Designing a minibinder against a Bradyrhizobium PepSY domain-containing protein

How can a small helical protein grip a surface that mixes oily side chains, exposed backbone and charges of both signs? Every polar group it covers gives up water and needs something in return. That is the problem posed by this site on a PepSY domain-containing protein from Bradyrhizobium.

The target sequence is MRVTAVAMLISTAASAATVAREDDRERRDAVRRAVEAGDVLPLSQILPRLRGRVAGDVTGIDVERQRGRWRYEFRVIGRDGRVREVYVDARSGEIERIEEK

The starting binder, 80 residues long, is SVEERIARVLEILKKEGSPDAKAMEEILAGFLRRKEDILEESDSPEAAEERFREVFENNLRFIAGYLPNGEAVEEILRAQ

The two are predicted to dock like this:
Amino acid sequence: MRVTAVAMLISTAASAATVAREDDRERRDAVRRAVEAGDVLPLSQILPRLRGRVAGDVTGIDVERQRGRWRYEFRVIGRDGRVREVYVDARSGEIERIEEK
Amino acid sequence: SVEERIARVLEILKKEGSPDAKAMEEILAGFLRRKEDILEESDSPEAAEERFREVFENNLRFIAGYLPNGEAVEEILRAQ
């Protein structure tokens, strides 16, 4: 129930699109704030560590908060075509898991 | 097009010059290389374009966090 009373007078499709954009912005802002607070290491510090352990091109990135912890999730595809998903503790920068696909 | 959006993000990041911007440039270069594989894997150019768009858009929200201001974010999110 995050739709305003004004949105009820307008097409619900338009109101839903506005709410969805706000949720995306809030997620981006939360990640940025976590980096500024030191709860998430910036990408510039994480990426060299990832590349030291896993060769290839990053084709997917996400960062999620789970059980009070921030975790980077990378999808990496190597020159041999092998796909790996790499899980990194965002606060420490330690690679927790490498999963072959 | 997705490639035009990636080119615009790269242009903005090059002006920033920060270590984080350079890290994101490396990742975006990987996305462009991935398109070549998608073209080989797909039954048609249309299927390839749809899959490449999905790769970019699934990551776009994260990529947007590296843009310098809200005007840049809105430009990339609403680009044609």

All structures here are computed, and each edit's effect is inferred from those predictions rather than measured.

1. Binder Ile27, in helix 2, rests against target Leu43, Leu47, Val58 and Ile61. Should Ile27Arg be avoided? Yes, predicted binding drops sharply, and the starting design remains the current lead. No reliable binding arrangement emerges, probably because a charge is costly to bury among these hydrophobic side chains.

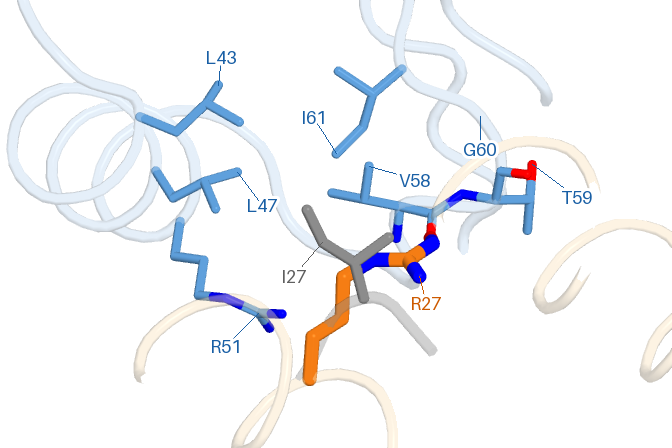
Ile27Arg, with the old side chain gray, the new one orange, and target residues including Leu43, Leu47, Val58 and Ile61 blue. The close-ups each come from a single predicted structure, whose polar contacts are dashed; some don't hold up in repeat predictions, and the text doesn't count them.

2. Binder Asn59, in helix 3, touches target Gly60 and hydrogen-bonds to the backbone of Thr59 and Ile61. Does binding survive Asn59Asp intact? No, it is predicted to weaken. The binder shifts, and aspartate forms a salt bridge with target Arg75 while the backbone bonds disappear. Unlike asparagine, aspartate has no side-chain hydrogen-bond donor, which may explain the loss.

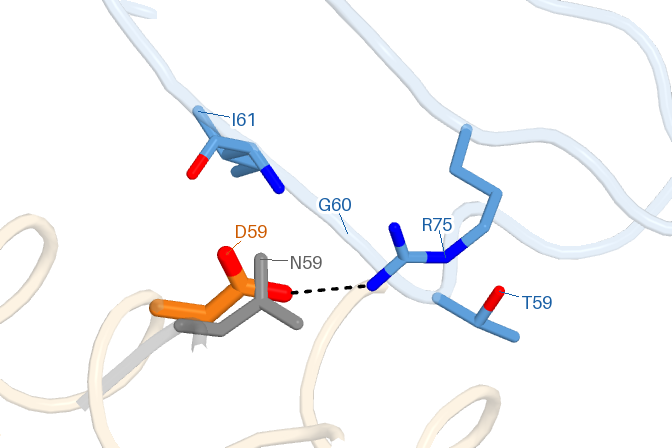
Asn59Asp with target Thr59, Gly60, Ile61 and Arg75.

3. Return to binder Ile27 and its hydrophobic patch on the target. How does Ile27Trp look for binding? Promising: modelled binding improves, and this design becomes the current lead. Tryptophan leaves target Leu43 and Leu47 to lie along the strand from Val58 to Ile61, while binder Met24 picks up target Leu43. Broader coverage of the strand may outweigh a lost hydrogen bond from binder Asn59.

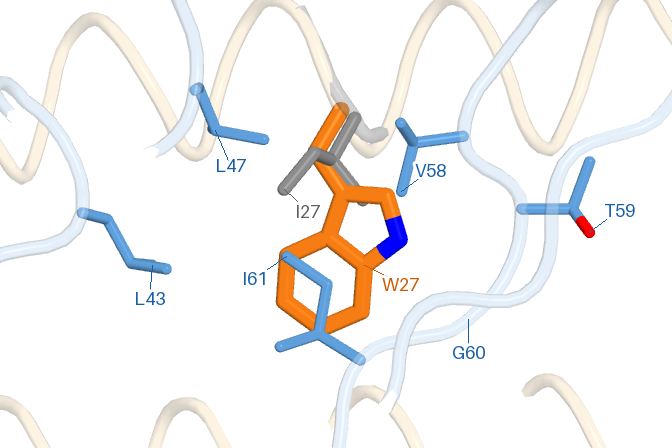
Ile27Trp with target Leu43, Leu47 and Val58 through Ile61.

4. Binder Arg34, in helix 2, pairs with target Asp57, touches Thr59 and Ile77, and hydrogen-bonds to the backbone of Ile77 and Gly78. How does Arg34Asp compare with the current lead? It probably underperforms badly. The binder cannot be placed with confidence. Aspartate is likely too short for those contacts, cannot donate the hydrogen bonds, and would repel target Asp57.

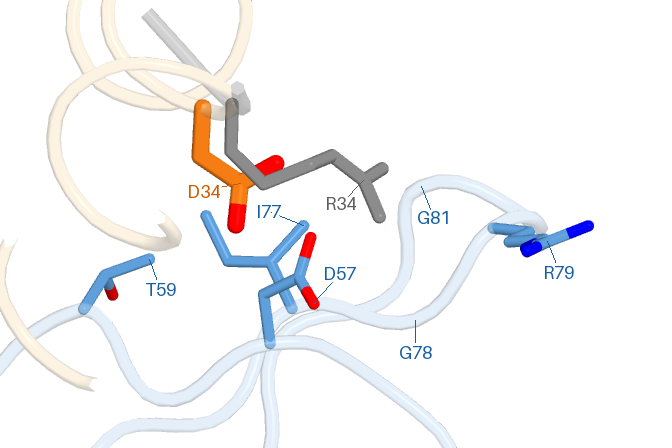
Arg34Asp with target Asp57, Thr59, Ile77 and Gly78.

5. Next door, binder Arg33 also forms a salt bridge with target Asp57. Can the Arg33Lys design out-bind the current lead? No, it is predicted to fall short. Lysine keeps the bridge and presses against the same aspartate, so the contacts offer no clear explanation.

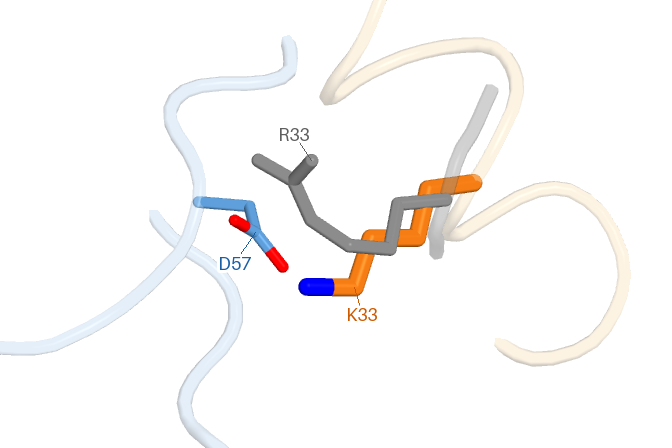
Arg33Lys with target Asp57.

6. Farther along helix 2, binder Ile38 leans on target Thr59. Should Ile38Leu be avoided? Yes, computed binding drops. Leucine loses that contact and only grazes target Ile77. The two side chains are the same size, so where they branch seems to matter.

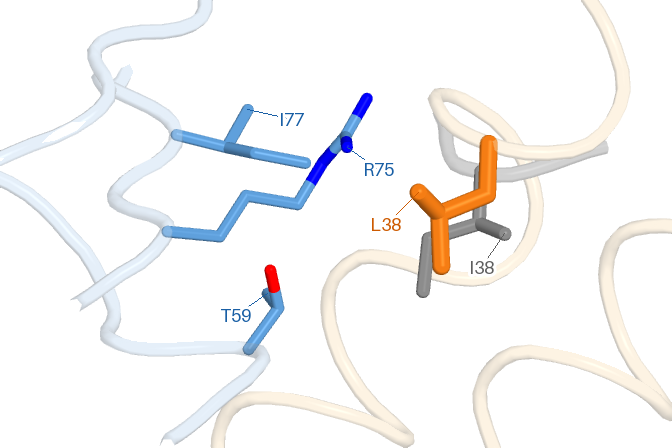
Ile38Leu with target Thr59, Arg75 and Ile77.

7. Binder Arg33 pairs with target Asp57, while binder Tyr66, in helix 3, sits against target Val35 and Leu43 and hydrogen-bonds to the latter's backbone. Does binding survive Arg33Asn with Tyr66Val intact? No, it is predicted to weaken greatly, leaving no dependable model of the complex. Losing the charge, the tyrosine's reach and hydroxyl, or both could be responsible.

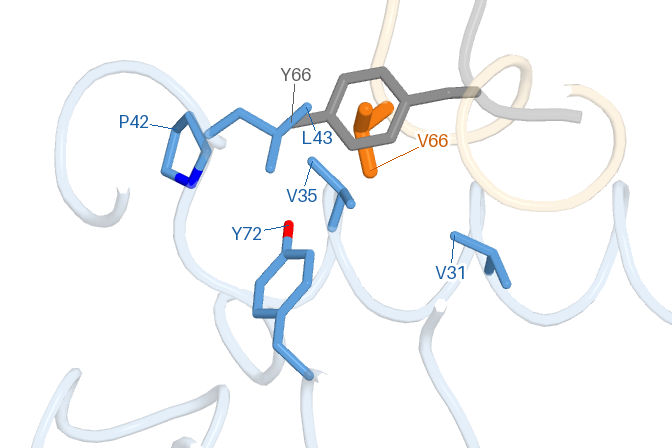
Tyr66Val with target Val31, Val35, Leu43 and Tyr72.

8. The binder's Arg51, in helix 3, lies near another positive charge, target Arg75. How does Arg51Lys look for binding? Very poor: predicted binding deteriorates steeply. Lysine finds no lasting partner, and binder Arg34 loses its hydrogen bond to the backbone of target Ile77. These modest changes do not readily explain so large an effect.

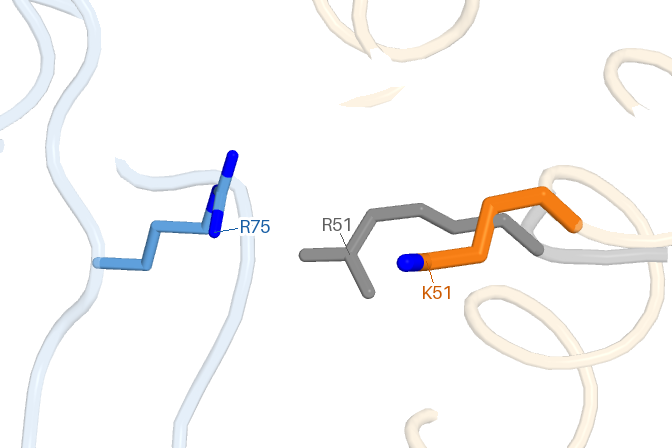
Binder Arg51Lys with target Arg75.

9. Binder Ala23, in helix 2, just brushes target Leu43, Ser44 and Leu47. How does Ala23Met compare with the current lead? It probably does far worse. The binder's placement becomes uncertain, suggesting that there is too little room here for a long side chain.

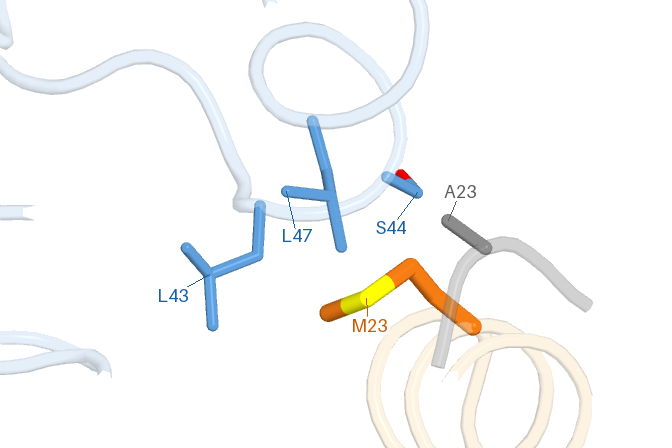
Ala23Met with target Leu43, Ser44 and Leu47.

10. Binder Glu26, in helix 2, forms a salt bridge with target Arg51, and binder Tyr66 meets target Val35 and Leu43. Can a design with Glu26Ser and Tyr66Trp out-bind the current lead? No, it is expected to fall far short, and no convincing complex appears. Serine lacks the charge, and tryptophan adds bulk without tyrosine's hydroxyl, but their effects cannot be separated.

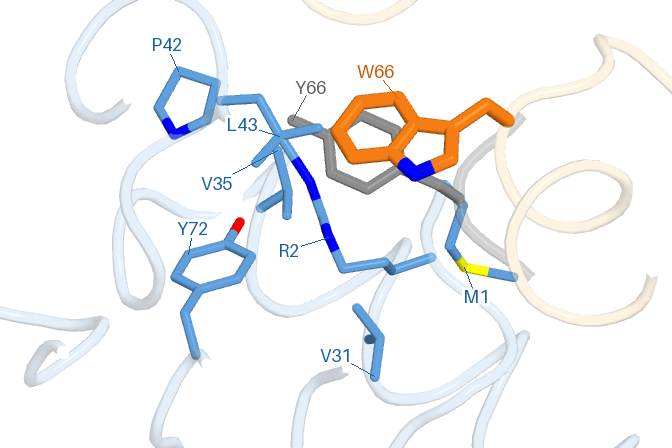
Tyr66Trp with target Val31, Val35, Leu43 and Tyr72.

11. Binder Asp20, in helix 2, hydrogen-bonds to the backbone of target Leu43 and Ser44 and to the serine's side chain. Binder Glu74, in helix 4, pairs with target Arg28. Should Asp20Val with Glu74Val be avoided? Yes, predicted binding plunges, with no trustworthy placement. Valine can make none of these polar interactions, so either edit could be to blame.

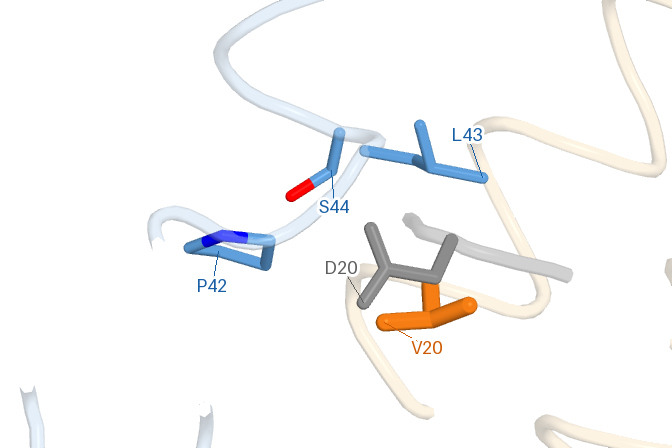
Asp20Val with target Pro42, Leu43 and Ser44.

12. The current lead still differs from the start only by Trp27, which covers target Val58 through Ile61. Does binding survive Trp27Val intact? No, modelled binding weakens severely. Valine reaches target Leu47 and Ile61, and binder Arg34 loses its bonds to the backbone of target Ile77 and Gly78. Smaller than both isoleucine and tryptophan, valine may underfill the patch and unsettle the helix.

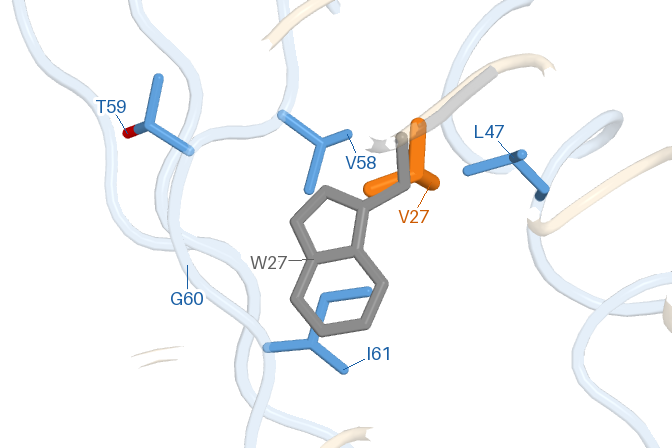
Trp27Val with target Leu47 and Val58 through Ile61.

13. Binder Gly30, in helix 2, makes only glancing contact with target Asp57, Val58 and Thr59. How does Gly30Asn look for binding? Promising: predicted binding improves, and the edit joins Trp27 in the current lead. Asparagine settles against target Asp57, and binder Phe62 regains target Tyr72, though binder Phe31 eases off target Thr59. The new side chain plausibly fills space that glycine leaves empty.

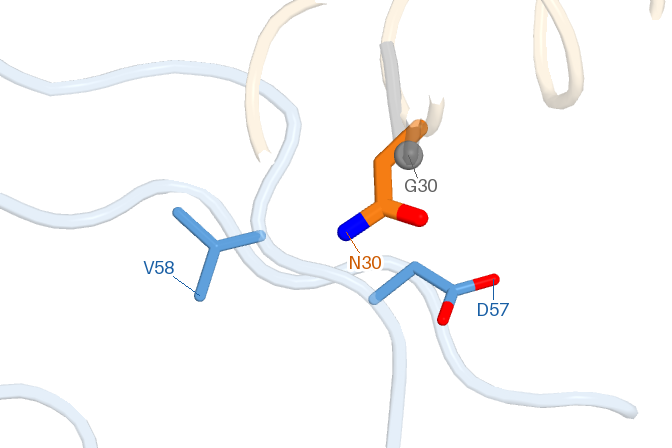
Gly30Asn with target Asp57 and Val58.

14. Binder Phe31, in helix 2, now skims target Thr59, while binder Glu74 lies against target Arg28 in a salt bridge. How does Phe31His with Glu74Arg compare with the current lead? It probably underperforms by a wide margin. Histidine's contact is just as light, and arginine trades target Arg28 for a bridge to Asp29, close against positive Arg25. Repulsion may contribute, but neither edit is tested alone.

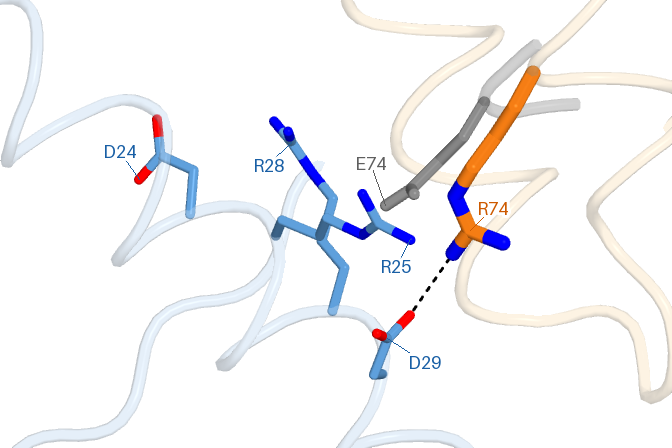
Glu74Arg with target Asp24, Arg25, Arg28 and Asp29.

15. Binder Trp27 covers target Val58 through Ile61 and now hydrogen-bonds to the backbone of Thr59, a residue that binder Val55, in helix 3, scarcely reaches. Can a design with Trp27Ile and Val55Ile out-bind the current lead? Yes, by a large predicted margin, and it takes over. Ile27 contacts target Val58, Thr59 and Ile61, Ile55 meets target Arg75, and binder Asn30 gains a hydrogen bond to the backbone of target Val58. Since tryptophan beats isoleucine in the starting background, the preference may depend on neighbors, or Ile55 may outweigh a loss at position 27.

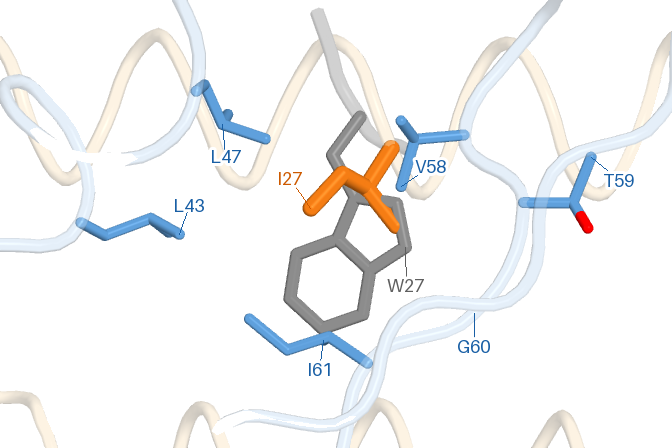
Trp27Ile with target Leu43, Leu47 and Val58 through Ile61.

16. Binder Glu41, in helix 2, forms a salt bridge with target Arg75 and touches Val83. Should Glu41Arg be avoided? Not necessarily; it is about neutral in the prediction, and the current lead keeps its glutamate. Arginine makes no persistent target contact, suggesting that the original bridge contributes little overall.

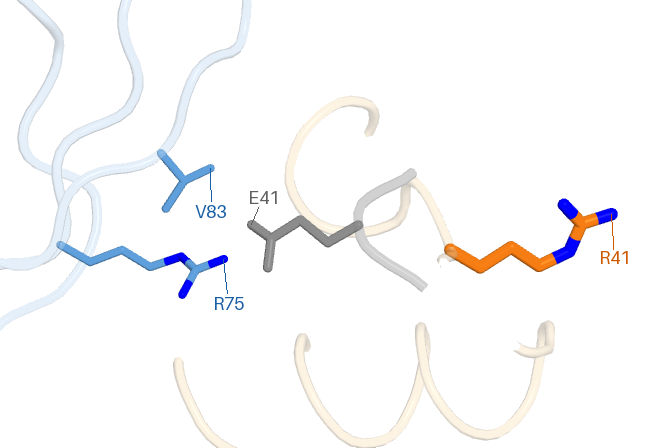
Glu41Arg with target Arg75 and Val83.

The best overall is design 15, predicted to bind far better than the start, with a confidently modelled interface. It carries Gly30Asn and Val55Ile, and position 27 is isoleucine again.

Its sequence is SVEERIARVLEILKKEGSPDAKAMEEILANFLRRKEDILEESDSPEAAEERFREIFENNLRFIAGYLPNGEAVEEILRAQ

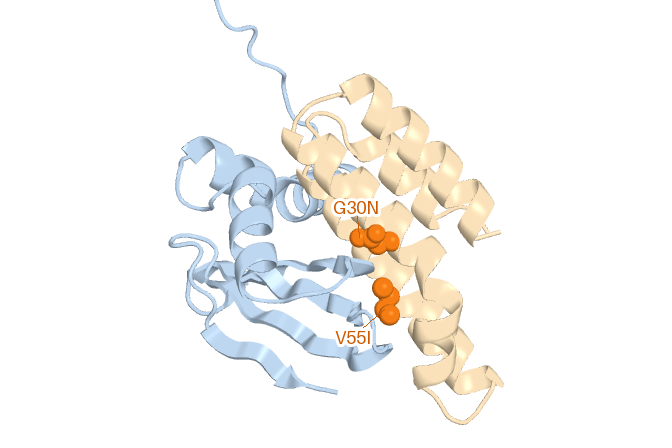
The final complex, with the target pale blue, the binder pale orange, and the changed side chains Asn30 and Ile55 as orange spheres.

So what does this target want? The predictions favor a substantial hydrophobic side chain at binder position 27, isoleucine or tryptophan, with a small alanine at 23. They favor asparagines at 30 and 59 to hydrogen-bond with the target's strand backbone, and arginines at 33 and 34 facing target Asp57. Isoleucine is preferred to leucine at 38 and, for unclear reasons, arginine to lysine at 51. Ile55 is favored in combination with Ile27 and Asn30.

The best model also sets binder Phe62 and Tyr66 against the hydrophobic surface around target Leu43, and binder Asp20, Glu26 and Glu74 against target Ser44, Arg51 and Arg28, respectively, though none of these binder residues is edited alone. The predictions argue against arginine or valine at 27, bulk at 23, and aspartate at 34 or 59, and against assuming that a swap is harmless because it preserves size or charge.